# Designing a minibinder for a bacterial acyl-CoA thioesterase

The target is a bacterial acyl-CoA thioesterase, an enzyme that hydrolyses acyl-CoA thioesters.

Target sequence: MTSEPSSKQRIEAGRITEVSLIEMVFPEQTNHYGTLFGGQALALMDKAAFIGASRYARRTVVTASSERVDFHVPVRQGQLVELETRIVATGRTSMTVEVDLYAEDLLTGDRQLGTRGRFVLVALDAHGKPTSVPPLQPPATPELEDAAPAP

The site combines a helical stretch from G38 to F50, neighbouring strands, and loops that include N31 to F37 and E67 to P74. The binder, 94 residues long, meets it with two helices and their connecting loop.

Starting binder: MEELEKQLEIAKENMQAINDQMSALAKLYLKYYRASNGNKYPYDPEYVNRKYASILEALEKVFEPLQKQYLKQLDKYNEIKKKLKEEKKKKKKQ

Here is the predicted structure of the unmutated complex.
Amino acid sequence: MTSEPSSKQRIEAGRITEVSLIEMVFPEQTNHYGTLFGGQALALMDKAAFIGASRYARRTVVTASSERVDFHVPVRQGQLVELETRIVATGRTSMTVEVDLYAEDLLTGDRQLGTRGRFVLVALDAHGKPTSVPPLQPPATPELEDAAPAP
Amino acid sequence: MEELEKQLEIAKENMQAINDQMSALAKLYLKYYRASNGNKYPYDPEYVNRKYASILEALEKVFEPLQKQYLKQLDKYNEIKKKLKEEKKKKKKQ
Repeated sequence: MTSEPSSKQRIEAGRITEVSLIEMVFPEQTNHYGTLFGGQALALMDKAAFIGASRYARRTVVTASSERVDFHVPVRQGQLVELETRIVATGRTSMTVEVDLYAEDLLTGDRQLGTRGRFVLVALDAHGKPTSVPPLQPPATPELEDAAPAP
Repeated sequence: MEELEKQLEIAKENMQAINDQMSALAKLYLKYYRASNGNKYPYDPEYVNRKYASILEALEKVFEPLQKQYLKQLDKYNEIKKKLKEEKKKKKKQ
């Protein structure tokens, strides 16, 4: 096994750092302009962040904070919503999950970033106390890493 | 330059200001949305605390016109950016 590629280390360590979810937008989830309610989009992103952090930590997780949300293009009725999550940072007990919500044309596959947000989640043990998460694997070279210590 | 660059910056600043408002509303919405589902993960689709239904609806009604305004500014930003690219191509060919 190579010690080099960070993407292989993510896969080979059994750590899932990226998750993709696909949802269809139904009429009851839209306003009368035919676009996905902003609140529903955020609810989907919150769910995706929970799933991404849960699969990474293999622990119960709770959201500690939501960071700035950047809106771009609303999703329209009949489009697919693809949510892509990435674990972008870890502390001792925390995970920062970046969630991208894409609007995708079902027939052409063309997609646009609709909304981006970051969520901080904390792993809990069986007693509800914060517990350690695996450290995010660094890139294979030193550029990680003389830098700041992990939180 | 000048007039187009000034207009681009104004559109960008407006988008940023509107996005800040939408982000603040988004955080508030998620708080009540989680509470309406009992603050549990994963959300229980059979548990709905209707106590929060009015505030969730009100937040959507406030969010929707902000998003509409954001999209108008985004369209304007993109149009100006396209014009700036075309202006730069003309000057380069001259």

Every structure here, and every gain, loss or tie, comes from computation rather than measurement. Each design is compared with the parent sequence, the best so far. Residues are the binder's unless marked as the target's.

## Along the target's helix and loops

Problem. L30A/Y41I/Q67N alters L30, which rests on target L42, D46 and F119; Y41, which touches target F50 and hydrogen-bonds to T63; and Q67, which grazes target P74. Does predicted binding drop?

Solution. Yes, sharply, and no reliable complex emerges. Shrinking L30 may leave a cavity, but the mutations cannot be judged separately.

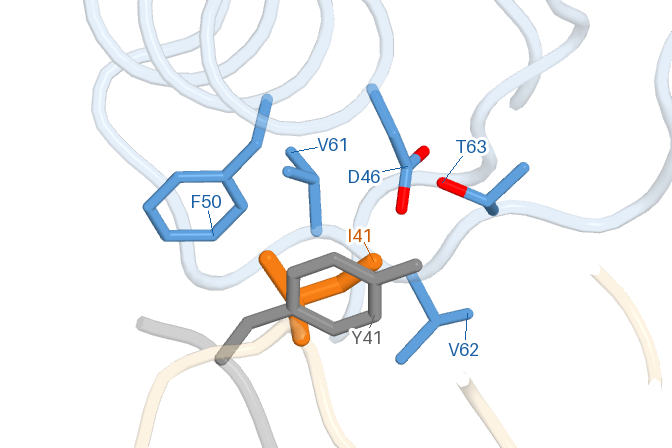
Y41I near target D46, F50 and T63, with the old side chain gray, the new one orange and the target blue. Here and below, any dashes link polar atoms that lie close in one sampled model; the text goes by what most predictions agree on, which may be fewer bonds.

Problem. N37K replaces a helix 1 residue with no lasting target contact. Is it predicted to bind less well than the parent sequence?

Solution. No, it binds better in the model and is carried forward. K37 also stays clear, and Y41 loses its bond to target T63, so contacts do not explain the gain.

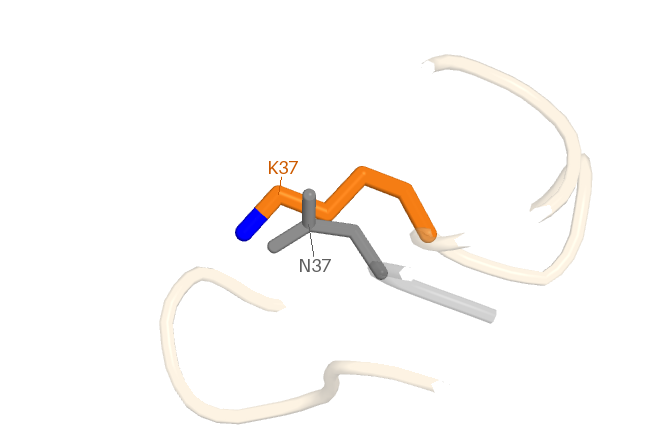
N37K, with no target residue close enough to draw.

Problem. S23 nestles against target V69 and hydrogen-bonds to its backbone. Is S23D a help, a hindrance or neither for predicted binding?

Solution. A hindrance. D23 keeps the bond but leans toward target R68, while K27 loses target S66 and E67. A larger, charged group probably fits poorly against this backbone.

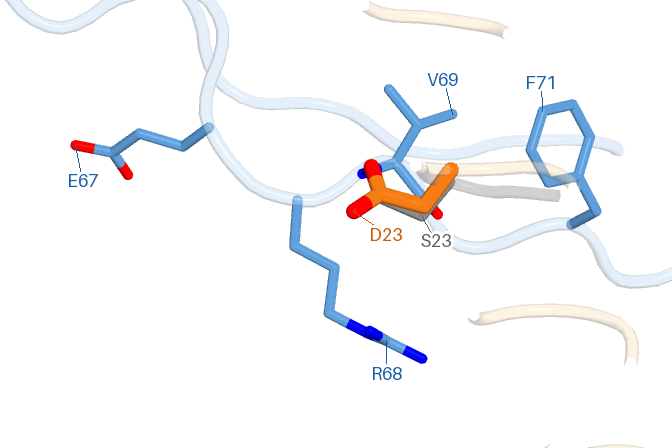
S23D beside target E67, R68, V69 and F71.

## Around the target's F37 and G39

Problem. Q16L/F63Y/E64F changes Q16 and E64, which graze target R68 and N31 respectively, and F63, which covers target G38 and F71. Is predicted binding better, worse or the same?

Solution. Worse. Y63 adds target F37 and F64 reaches target Y33, but A26 loses target L42 and V69, and N19 its bond to target D70. The added bulk may unsettle helix 1.

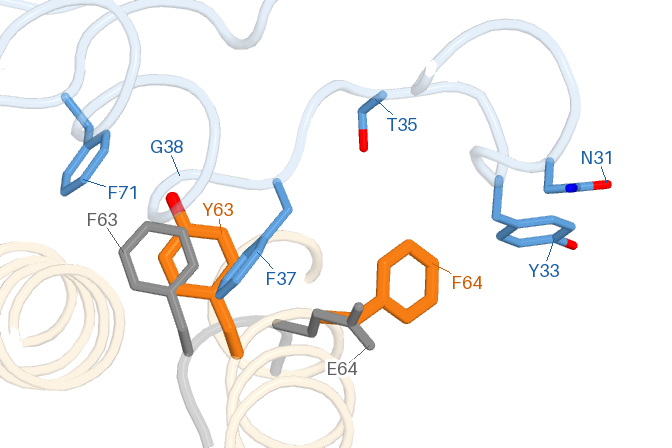
F63Y and E64F among target N31, Y33, F37, G38 and F71.

Problem. Y29 lies against target G39 and L42, Y41 against target F50, and L71 against target P74. What does Y29F/Y41G/L71I do to predicted affinity?

Solution. It leaves it about level, so the parent sequence stays. F29 and I71 keep their contacts, while G41 has none. Neither the Y29 hydroxyl nor the Y41 ring seems essential.

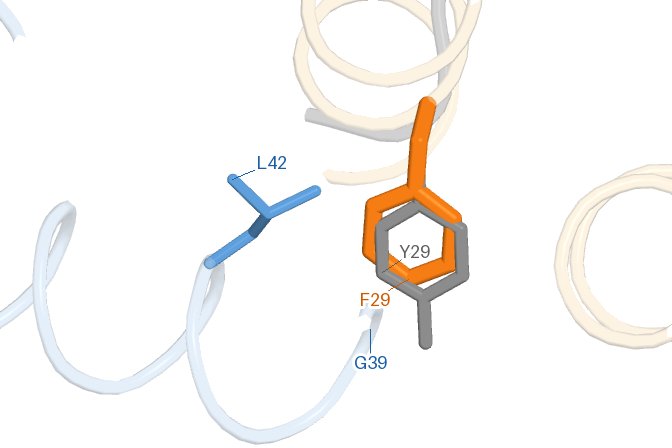
Y29F beside target G39 and L42.

Problem. S23D/L30I/E60A alters S23 at target V69, L30 at target L42, D46 and F119, and E60, which touches target F37 and G38 and bonds to the G39 backbone. Does modelled binding fall?

Solution. Yes, it falls. D23 gains a salt bridge to target R68, but I30 keeps only target F119 and A60 loses contact. S23D is unfavourable alone, so the other mutations' shares are unclear.

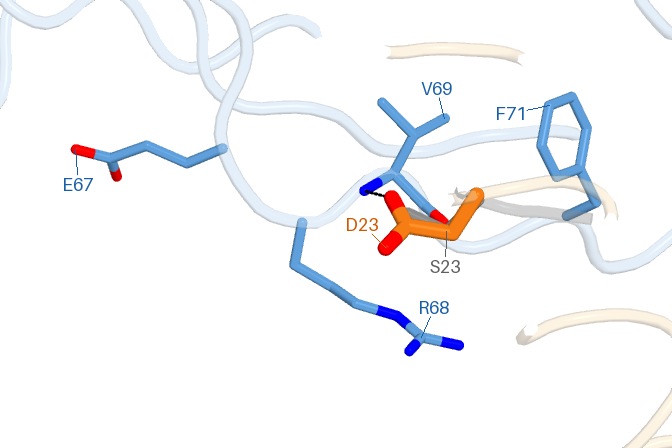
S23D near target E67, R68, V69 and F71.

## Helix 1 and the target's polar groups

Problem. R34 forms a salt bridge with target D46, touches T63 and hydrogen-bonds to S66. Is R34K expected to bind less well?

Solution. No, about as well, and it is not kept. K34 retains only the contact with target D46, salt bridge included, suggesting that positive charge is what matters.

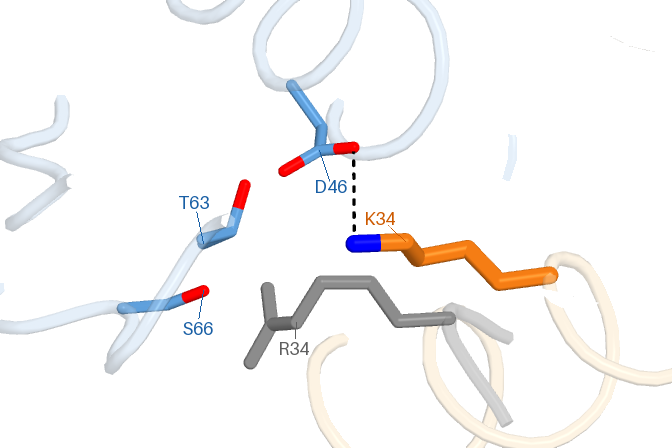
R34K with target D46, T63 and S66.

Problem. A35, in helix 1, makes no lasting target contact. What is the verdict on A35K for predicted binding?

Solution. Neither help nor hindrance, so A35 stays. K35 is also out of contact, presumably facing solvent.

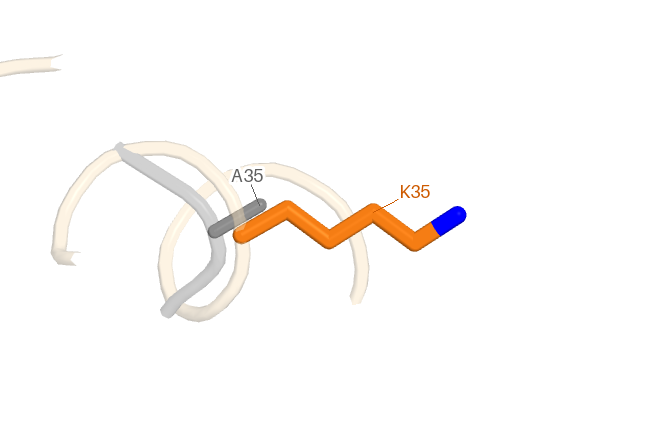
A35K, with no target residue within drawing range.

Problem. N19 hydrogen-bonds to target D70 and the F71 backbone. Is N19Y predicted to be better, worse or the same?

Solution. Far worse, with no dependable binding mode. A small amide can both donate and accept bonds along an exposed backbone, where a tyrosine ring probably cannot fit.

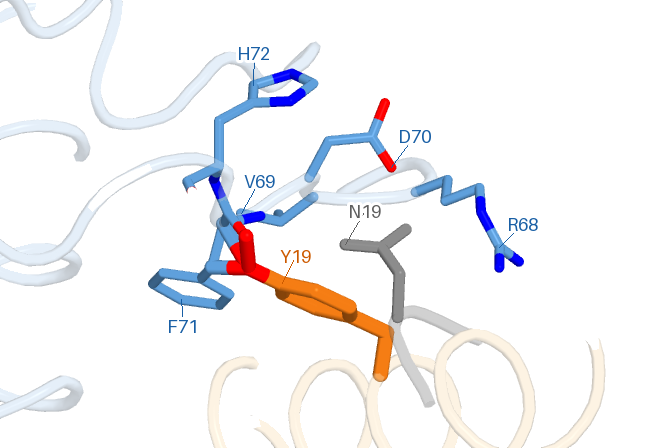
N19Y beside the target stretch from R68 to H72.

Problem. K27E/V48Y/E60D changes K27, against target S66 and E67; V48, a loop residue away from the target; and E60, at target F37 to G39. What happens to predicted affinity?

Solution. Very little, and the parent sequence stands. E27 only brushes its neighbours, Y48 stays clear, and D60 keeps target F37 and the G39 backbone bond. The shorter acid apparently suffices.

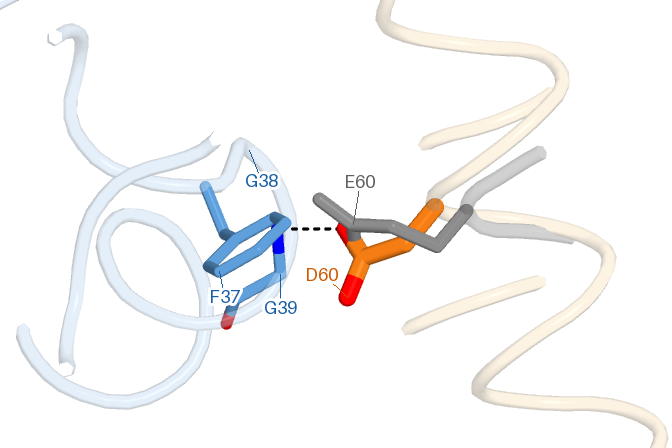
E60D next to target F37, G38 and G39.

Problem. S23E puts a longer acid in place of the serine bonded to target V69. Does predicted binding drop?

Solution. Yes. E23 keeps that bond and touches target R68 and V69, but A26 loses target V69 and N19 loses target D70. As with aspartate, size or charge seems to disturb the fit.

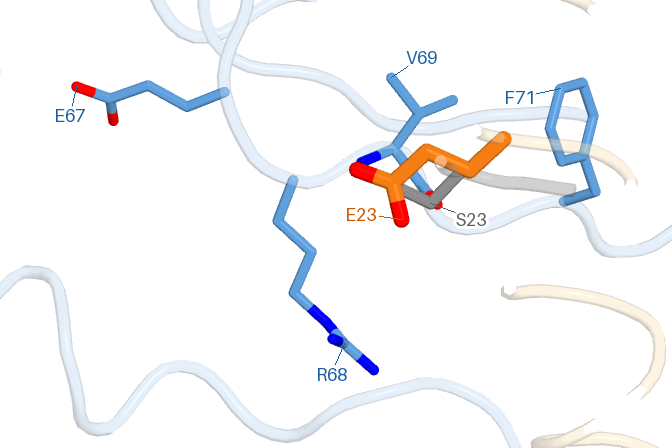
S23E alongside target E67, R68, V69 and F71.

## Facing the target's helix and adjoining loops

Problem. Binder Y33 rests on target A43. Is Y33K predicted to bind less well than the parent sequence?

Solution. Yes, much less well. K33 scarcely reaches target A43, and A26, Y29 and R34 each lose packing. A broad ring over this small nonpolar residue probably steadies helix 1.

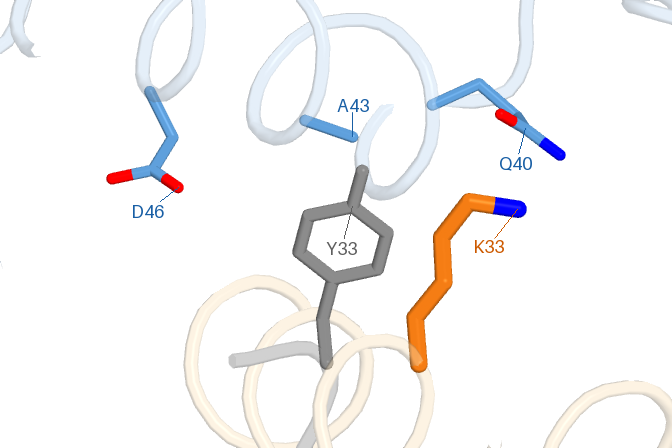
Y33K near target Q40, A43 and D46.

Problem. E60R/F63I/Q67N alters E60 at target F37 to G39, F63 at target G38 and F71, and Q67, which skims target N31, T35 and P74. Does it help or hinder predicted binding?

Solution. It hinders greatly, leaving no credible complex. Reversing the charge beside a backbone amide or removing the ring could be responsible, as could Q67N; none is isolated.

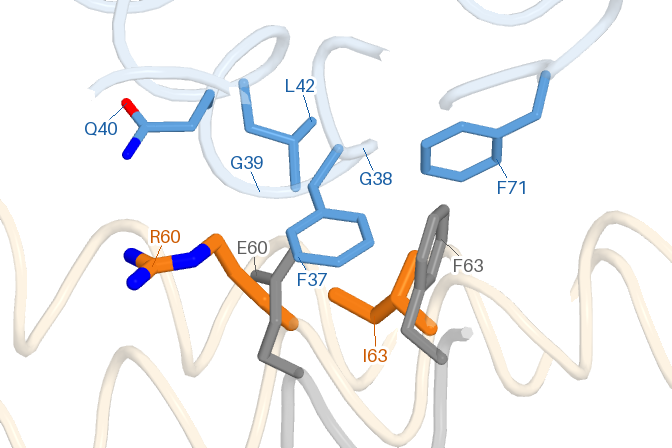
E60R and F63I by target F37 to Q40, L42 and F71.

Problem. S23A/Y29R/Y43I changes S23 at target V69, Y29 at target G39 and L42, and loop residue Y43, which hydrogen-bonds to target D46. Is modelled binding better, worse or the same?

Solution. Much worse, and the binder finds no reliable placement. Losing hydrogen-bonding hydroxyls and putting charge on a nonpolar patch are both plausible causes.

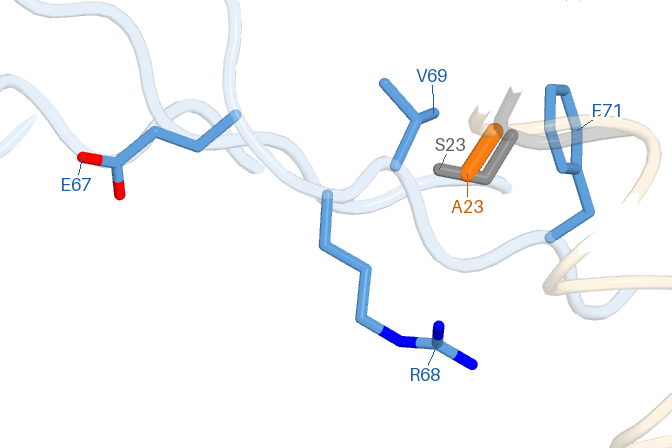
S23A, laid onto the parent sequence's pose, near target E67, R68, V69 and F71.

Problem. Y29W/Q67E/L74V changes Y29 at target G39 and L42, Q67 near target N31, T35 and P74, and L74, which grazes target H72 and V73. What does it do to predicted affinity?

Solution. It raises it, and all three mutations are kept. W29 spans target F37, G39 and Q40, E67 remains peripheral, and V74 withdraws. Nearby, E64 gains a bond to target H32. The broader ring may cover the flat glycine surface better, though it is not tested alone.

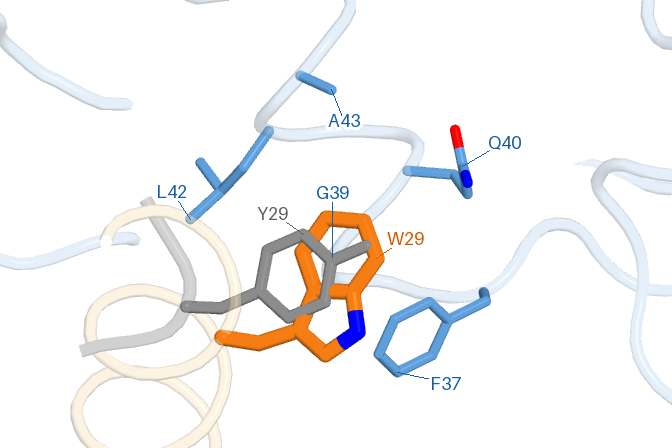
Y29W among target F37, G39, Q40, L42 and A43.

Problem. K27 now touches target L42 and V69, E64 touches target N31 and Y33 and bonds to H32, and K68 skims target Y33. Does predicted binding drop with K27Q/E64N/K68Q?

Solution. No, it climbs, and the mutations are carried forward. Q27 hydrogen-bonds to target S66 and the E67 backbone while still touching V69. N64 bonds to target N31, and Q68 settles against target Y33. Neutral amides may supply bonds without the cost of burying charge, but the credit is shared.

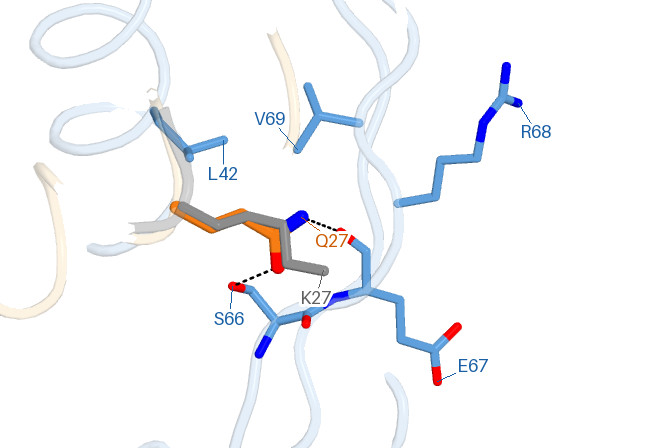
K27Q with target L42, S66, E67, R68 and V69.

## The whole interface

The best design carries K27Q/Y29W/N37K/E64N/Q67E/K68Q/L74V. It is predicted to bind far better than the start, through a confidently modelled interface.

Final binder: MEELEKQLEIAKENMQAINDQMSALAQLWLKYYRASKGNKYPYDPEYVNRKYASILEALEKVFNPLEQQYLKQVDKYNEIKKKLKEEKKKKKKQ

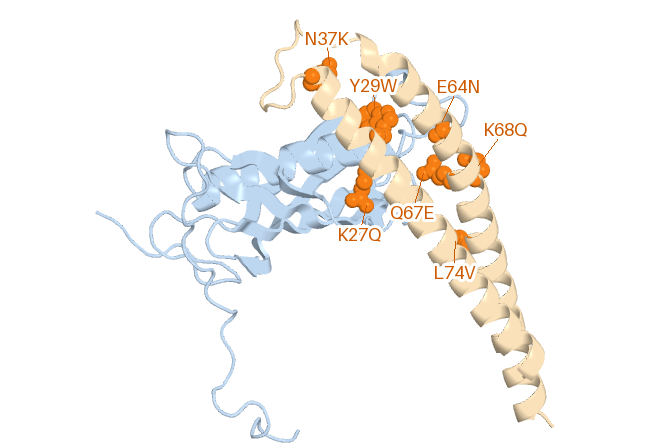
The final complex, with the target pale blue, the binder pale orange and side chains that differ from the start as orange spheres.

Along the target's S66 to F71, the predictions favour neutral hydrogen bonders: compact N19 and S23, and probably Q27. Y70 also bonds to this backbone, and D20 pairs with target R68, though neither is varied.

Over the target's F37 to A43, they favour an aromatic ring at binder position 33 and, on evidence from combined mutations, W29, L30 and F63. Target D46 takes a positive partner at position 34, either arginine or lysine. On helix 2, the favoured designs have an acid at 60 and amides at 64 and 68, while K37 helps for reasons the contacts do not reveal.

The predictions argue against tyrosine at 19, acids at 23 and lysine at 33, even where a substitution brings new contacts.